# Editing an antibody Fv against a DUF7736 protein

The target is a DUF7736 domain-containing protein from the Parcubacteria group, possibly just one domain of it. The site examined combines helical surfaces with neighbouring strands and loops.

Target: MEKLFHIGDVLSVTTGYIVSSRQLDGISDIVKFMTGDNSLCRHQVPRASEECKPYLLEQYPQLRGVDASGVTSENWQKWIDEQVARFGEKLSVRPIPEERHKFRNPLDELQKLMGADKVIPISVY

Starting Fv: VH: QVQLQQSGPELVRPGVSVKISCKGSGYTFTGYVLHWVKQSHAESLEWIGVIVPRSGYTNYNQKFKDKATMTVDISSSTAYLELARLTSEDSAIYYCARGDKGNNYLAYWGQGTLVTVSS VL: DIVMTQTPKFLLVSAGDKVTITCKASQSIGENLTWYQQKPGQSPKLLIYYATNRHTGVPDRFTGSGYGTDFTFTISTVQAEDLAVYFCQQHFNNPYTFGGGTKVEIK

Computed backbone of the complex, before any changes:
């Protein structure tokens, strides 16, 4: 069905930068909802975010132009206030198609990732 | 119960400024953005802008950027719209409005404030 | 600015008729379209948000559809209390522009 998420949670997925006021918890919550996978662990969030991003942009095409690469801990509050004024504080989000999410064992995926330097997008909050 | 109570009608001369108010009650004032909308006649609605009460951040329709100034007073849960250098074209009903659940669609509207600019 | 072209401007109908109002956006706005009703002497009232969703308490006879540029608002069986001006508004980009309105009158 649909669920409300703060614009910062949505933009964290669409921009690839952690701009949520709840940081990784906000991103984890939206991707768990959108994928239907409540078993997702922290190391799986980047993959789930990539799965969700095109569907958020289909729902909200106006977000395609939003760039968070210049956001820092010093300017984050002003930046997020700008996005809230532009798009509203909360957006109604629909889940992705079930077949588009890859359900993977968290321990198996962690083992594969330990040999690679994959990084969850850094919060500039 | 969400309510937006606006100040009463204004009858003013050209060239003067006017400041109208919108008091929010029945909700956490700083949790929602407020919009201002102008209605010049029955079939003419124009979006003026939006203000974020938590910070005072504003985003204006460029048409109104030199005409309108939006501010808030958090301690009184009140938003303000100031209209500068009034002309007859500024005669209208002015509404404040708030989204539902923090969205930008306008679910809650004030009763409107009539501004009449006489010659 | 995104121009919202709303048609028709006026409708004179009988109670029980179907009313159809359209809004066309000058560029794609996805589903970021809202429909309002303004009865005489009242503030606008939200009817439909995100193109298709009825706001709480809005009767089933009011429906919205569309995506992208072409949007439709329908009153399936118009009633006397539906006498009003109806507006669309886009929420895609600043400025959040309204359509020109449709006045619905009942014979």
């Amino acid at each position: 069905m649909e669920k409300l998420f703060h614009i910062g949670d949505v933009l964290s997925v669409t921009t690839g930068y952690i701009v949520s006021s709840r940081q990784l918890d906000g991103i984890s919550d939206i991707v768990k909802f959108m994928t239907g996978d409540n078993s997702l662990c922290r190391h799986q969030v980047p993959r789930a975010s990539e799965e969700c991003k095109p569907y958020l942009l289909e729902q909200y095409p106006q977000l395609r132009g939003v760039d968070a690469s210049g956001v820092t801990s010093e300017n984050w509050q002003k930046w997020i206030d700008e996005q809230v004024a532009r798009f509203g504080e909360k957006l109604s989000v629909r889940p992705i198609p079930e077949e588009r999410h890859k359900f993977r064992n968290p321990l198996d995926e962690l083992q594969k990732l330990m040999g690679a330097d994959k990084v969850i997008p850094i919060s500039v909050y | 119960q969400v309510q937006l109570q606006q100040s009463g009608p204004e009858l003013v001369r050209p060239g003067v400024s006017v400041k109208i108010s919108c008091k929010g009650s029945g909700y956490t004032f700083t949790g929602y953005v407020l919009h201002w909308v102008k209605q010049s006649h029955a079939e003419s609605l124009e979006w003026i802008g939006v203000i974020v009460p938590r910070s005072g951040y504003t985003n204006y329709n460029q048409k109104f950027k030199d005409k309108a100034t939006m501010t808030v007073d958090i301690s009184s849960s009140t938003a303000y719209l100031e209209l500068a250098r009034l002309t007859s074209e500024d005669s209208a009903i002015y509404y404040c409005a708030r989204g539902d659940k923090g969205n930008n669609y306008l679910a809650y509207w004030g009763q409107g404030t009539l501004v009449t600019v006489s010659s | 600015d995104i121009v919202m072209t709303q048609t028709p401007k006026f409708l004179l109908v009988s109670a029980g008729d179907k009313v159809t109002i359209t809004c066309k956006a000058s560029q794609s706005i996805g589903e970021n379209l809202t429909w309002y009703q303004q009865k005489p002497g009242q503030s606008p009232k939200l009817l439909i948000y995100y193109a298709t969703n009825r706001h709480t308490g809005v009767p089933d006879r009011f429906t919205g559809s569309g995506y992208g540029t072409d949007f439709t608002f329908t009153i399936s069986t118009v009633q006397a209390e539906d006498l009003a001006v109806y507006f669309c508004q886009q929420h895609f980009n600043n400025p959040y522009t309204f359509g020109g309105g449709t006045k619905v009158e009942i014979k």

Heavy chain (HC) and light chain (LC) residues are numbered sequentially along each chain. All structures and outcomes are computed predictions, not measurements. Each candidate is compared with the incumbent, the best design so far. The starting Fv has no reliably modelled binding position, so its contacts are unknown.

## 1. HC S55L and LC G30K/F92H/Y96W

These edits span CDR-H2, CDR-L1 and CDR-L3. The candidate scores below the incumbent and has no dependable placement to explain why.

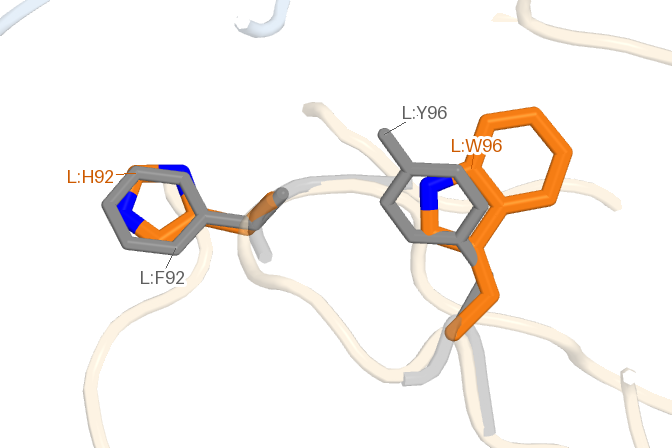
LC F92H/Y96W, with the old binder overlaid on the new pose and no target residue near enough to draw; close-ups show old side chains gray, new ones orange and target residues blue. Each close-up shows one of several predicted models, with close polar atoms joined by dashes; some don't hold up in repeat predictions, and the text doesn't count them.

## 2. HC K101D/N104Y and LC F92S

CDR-H3 reverses a charge and gains a ring, while CDR-L3 loses one. Predicted affinity decreases, and the interface remains undefined.

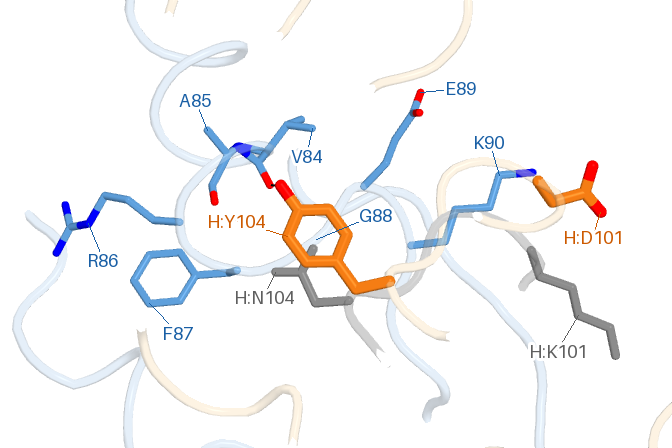
HC K101D/N104Y with target V84 through K90.

## 3. HC V52Y/R54N and LC E31K/N32M

CDR-H2 trades charge for bulk, and CDR-L1 becomes more positive. This is a poorer predicted binder, again without trustworthy contacts.

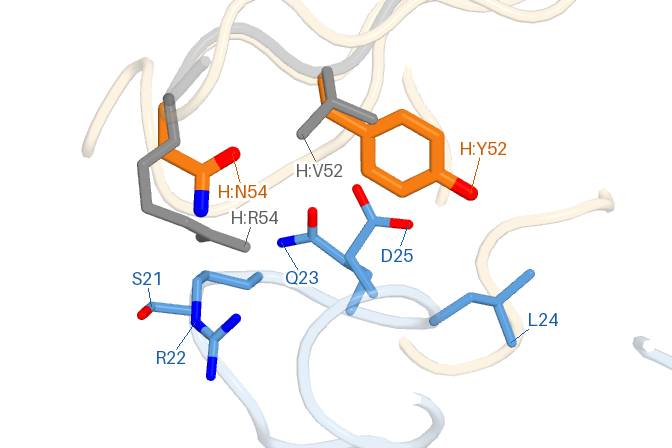
HC V52Y/R54N with target S21 through D25, the old binder overlaid on the new pose.

## 4. HC V33F/V50I and LC Y50M

Valines in CDR-H1 and CDR-H2 grow larger, and a CDR-L2 ring becomes a flexible chain. The edits are expected to reduce affinity, and placement stays uncertain.

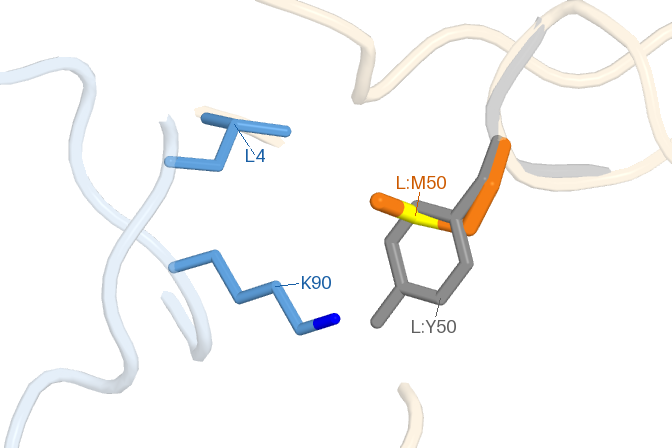
LC Y50M with target L4 and K90, the old binder overlaid on the new pose.

## 5. HC S55R/N104R and LC Y50N

Arginines enter CDR-H2 and CDR-H3, while CDR-L2 takes a small amide. The candidate is predicted to bind more weakly, with no settled interface to interpret.

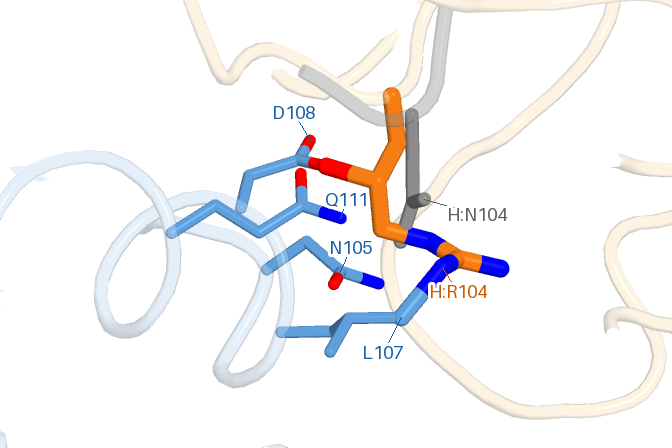
HC N104R with target N105, L107, D108 and Q111, the old binder overlaid on the new pose.

## 6. HC V33I/Y57K and LC F92Q/N93Q

Polar side chains replace rings in CDR-H2 and CDR-L3, and the other edits add a carbon each. This candidate scores below the starting Fv and is no more clearly placed.

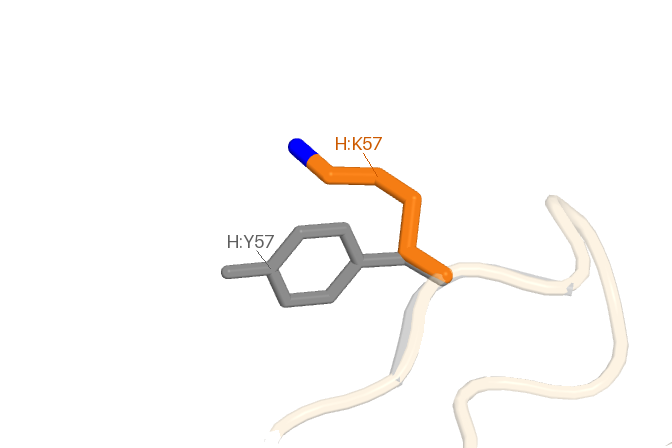
HC Y57K, the old binder overlaid on the new pose, with no target residue in range.

## 7. LC E31N/N32M/F92Y/Y96F

CDR-L1 loses an acid and gains a methionine, while the CDR-L3 rings swap identities. Predicted affinity increases greatly, and all four edits enter the incumbent.

A credible interface now appears. LC N31 rests on target P61, LC M32 on target Q62 and LC F96 on target R86, while LC Y92 grazes target Q62 and R86. Removing a negative charge may suit this acid-rich site, but no edit is isolated.

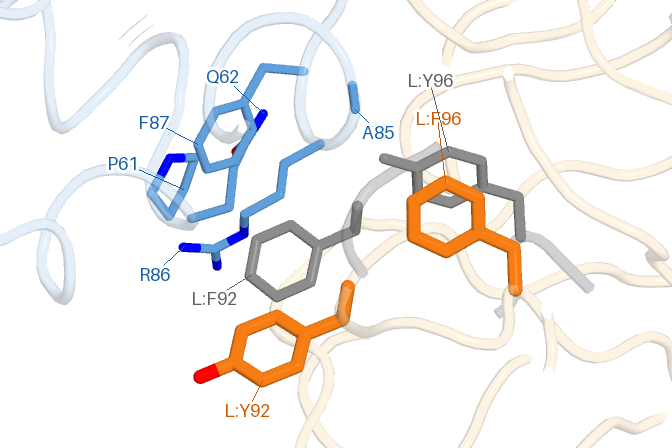
LC F92Y/Y96F with target P61, Q62, A85, R86 and F87.

## 8. HC Y57A and LC Y92F/F96Y

HC Y57, in CDR-H2, lies against target D81, E82 and A85. The LC edits restore the original CDR-L3 rings at the positions touching target Q62 and R86. The candidate scores above the incumbent and replaces it.

The Fv shifts. HC A57 still touches target D81 and E82, and HC V52, R54 and S55 gain contacts with that helix, although HC R54 loses its salt bridge to target E89. LC F92 sits against target Y60 and Q62, hydrogen-bonding to Q62 through its backbone, while LC Y96 only brushes target R86 through G88. The smaller alanine may let CDR-H2 settle closer.

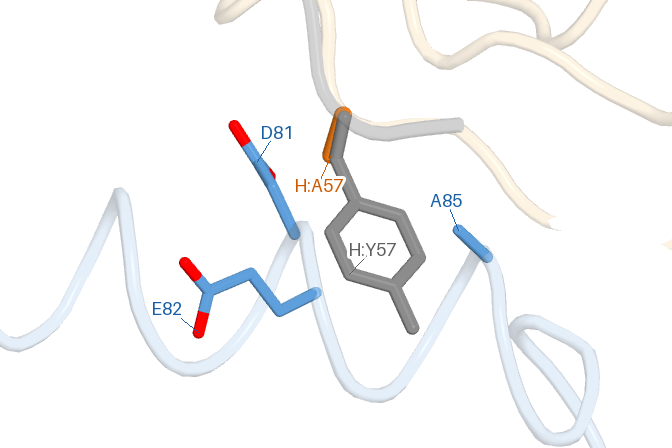
HC Y57A with target D81, E82 and A85, the old binder overlaid on the new pose.

## 9. HC G102L and LC N31E/Y96R

HC G102, in CDR-H3, shares a backbone hydrogen bond with target K90. LC N31 now hydrogen-bonds to target S92, and LC Y96 is marginal to the interface. The edits are expected to reduce affinity sharply.

HC L102 touches target L4 and K90 without the backbone bond, and LC R96 skims target G88. HC N59 loses its bonds to the backbone of target A85 and R86. LC E31 keeps its hydrogen bond but lies near target E2, so charge repulsion probably contributes.

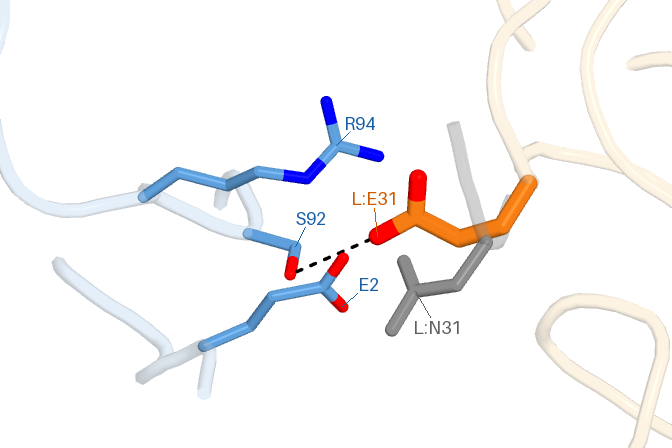
LC N31E with target E2, S92 and R94.

## 10. HC V52H/N59D/G102Y

In CDR-H2, HC V52 contacts target D81 and A85, and HC N59 bonds to the backbone of target A85 and R86. HC G102 pairs with target K90. The result is a much poorer predicted binder.

HC H52 touches target D81 and V84. HC Y102 meets target L4 and makes backbone bonds with target E89 and K90, yet the LC N31 bond to target S92 disappears. HC D59 merely rests on target R86, plausibly because aspartate cannot donate hydrogen bonds to backbone carbonyls.

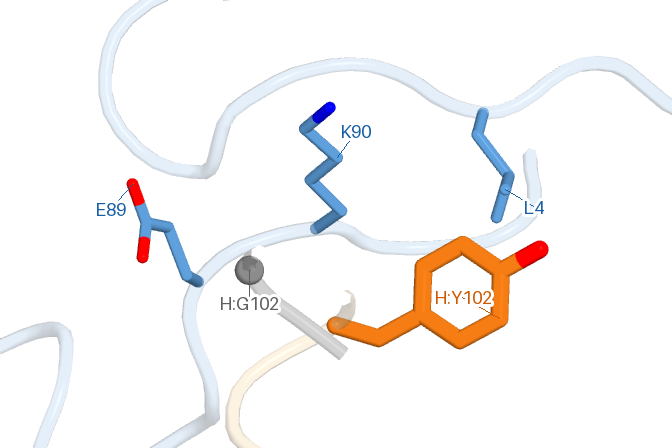
HC G102Y with target L4, E89 and K90.

## 11. HC V50I/R54L/N59D

HC V50 and N59 both contact target A85, while HC R54 leans on target Q77 and forms a salt bridge with target D81. The candidate is predicted to bind far more weakly and can no longer be placed reliably. Leucine cannot form the salt bridge, and aspartate again removes a donor; either could matter.

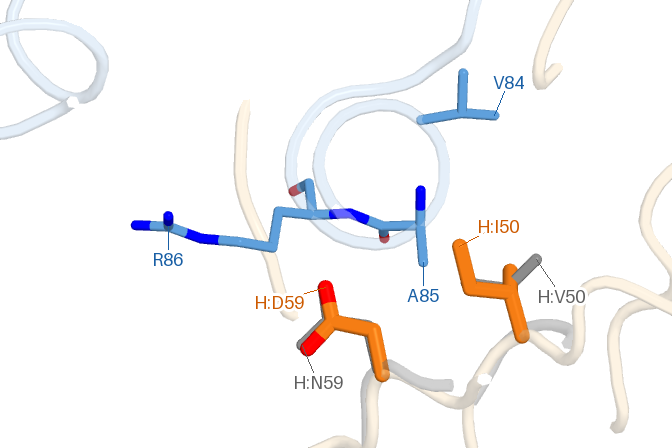
HC V50I/N59D with target V84, A85 and R86, overlaid on the earlier design's pose.

## 12. HC S55D/T58I/G102I and LC Y50D

HC S55 hydrogen-bonds to target D81, HC T58 grazes target A85, and HC G102 pairs with target K90. LC Y50 covers target L4 and S92. Predicted affinity decreases steeply, leaving the binding position uncertain. An acid facing target D81 and the loss of a ring over target L4 are both plausible costs.

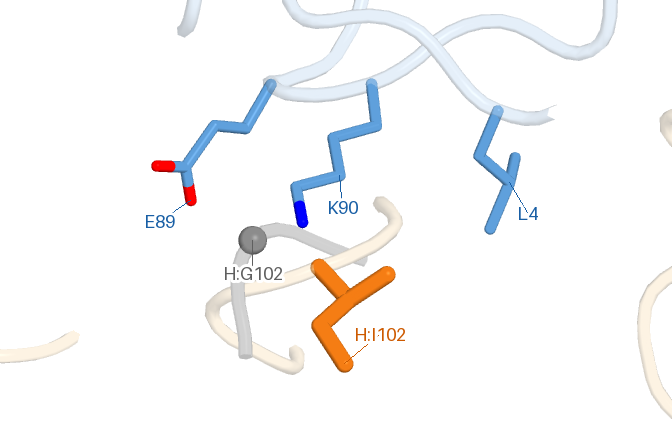
HC G102I with target L4, E89 and K90.

## 13. HC G102V and LC F92L/N93D

Besides the glycine at target K90, these edits replace LC F92, against target Y60 and Q62, and LC N93, lightly touching target Q62. The candidate scores far below the incumbent and lacks a convincing interface. Valine may strain CDR-H3, and leucine may fit less well than the flat ring.

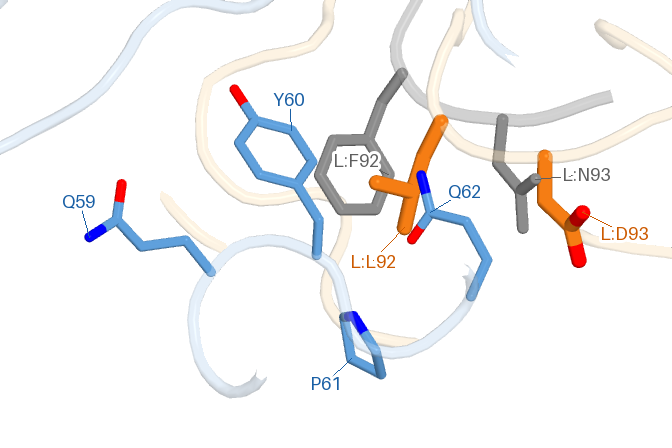
LC F92L/N93D with target Q59 through Q62.

## 14. HC R54K/S55K/K101S

HC R54 and S55 both engage target D81, and HC K101 bonds to target K90 through its backbone. This is a markedly poorer predicted binder, with no dependable placement. The lysines complement the acidic helix in charge, which suggests that side-chain shape or the accompanying CDR-H3 edit also matters.

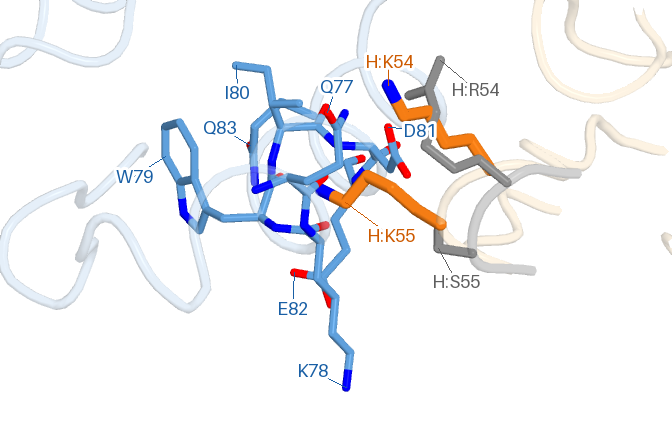
HC R54K/S55K with target Q77 through Q83, overlaid on the earlier design's pose.

## 15. HC G102D and LC M32N/Y96R

HC G102 holds its backbone bond to target K90. LC M32 loosely touches target Y60 and K90 through S92, and LC Y96 skirts target R86 through G88. The edits are expected to enhance affinity and are kept.

HC D102 retains the backbone bond and adds a salt bridge to target K90. HC N103 gains hydrogen bonds to target E89, and the restored LC N32 bonds to target Y60. These polar contacts likely outweigh the backbone bonds lost by HC N59 and K101. LC R96 hardly reaches target G88 and also appeared in candidate 9, so its value is unclear.

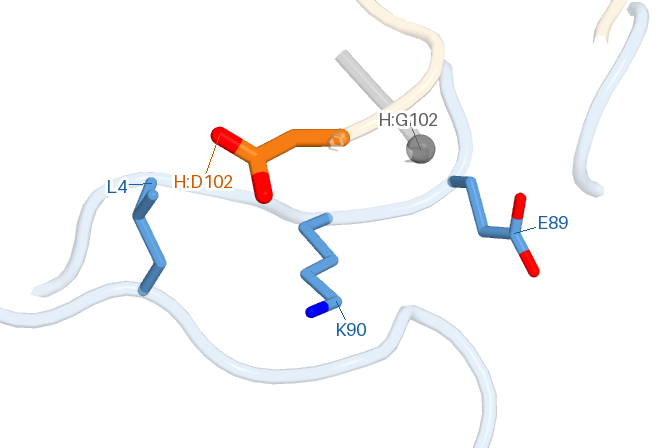
HC G102D with target L4, E89 and K90.

## What the predictions favor

Candidate 15 is the best overall and scores far above the start, with a confidently modelled interface. Its net edits are HC Y57A/G102D and LC E31N/Y96R.

Final Fv: VH: QVQLQQSGPELVRPGVSVKISCKGSGYTFTGYVLHWVKQSHAESLEWIGVIVPRSGATNYNQKFKDKATMTVDISSSTAYLELARLTSEDSAIYYCARGDKDNNYLAYWGQGTLVTVSS VL: DIVMTQTPKFLLVSAGDKVTITCKASQSIGNNLTWYQQKPGQSPKLLIYYATNRHTGVPDRFTGSGYGTDFTFTISTVQAEDLAVYFCQQHFNNPRTFGGGTKVEIK

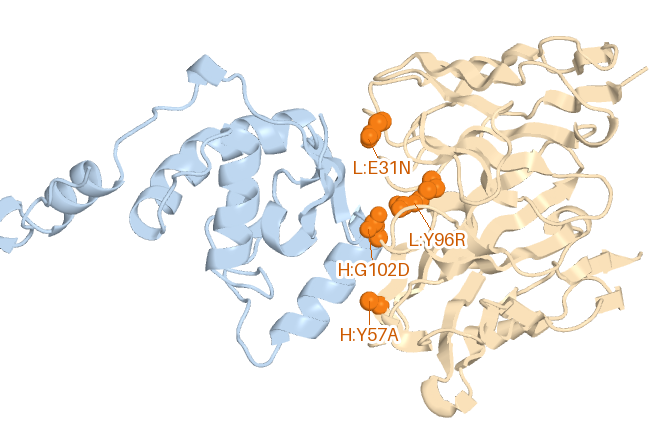
The final complex, with the target pale blue, the binder pale orange and side chains differing from the start as orange spheres.

Because edits came in groups, individual preferences are inferences. Against the target helix bearing D81 and A85, the predictions favor arginine at HC 54, a small hydrogen-bond donor at HC 55, and compact nonpolar residues at HC 50, 52 and 57. At target E89 and K90, they favor an acid at HC 102 followed by asparagines at HC 103 and 104.

The LC supplies neutral amides at 31, 32 and 94, bonding to target S92, Y60 and the A85–R86 backbone, respectively. It also supplies rings: LC Y50 on target L4, framework LC Y67 on target R94, and LC F92 on target Q59, Y60 and Q62.

The predictions argue against acids at LC 31, HC 55 and HC 59, hydrophobic or aromatic side chains at HC 102, and replacing HC R54 or the LC Y50 and F92 rings.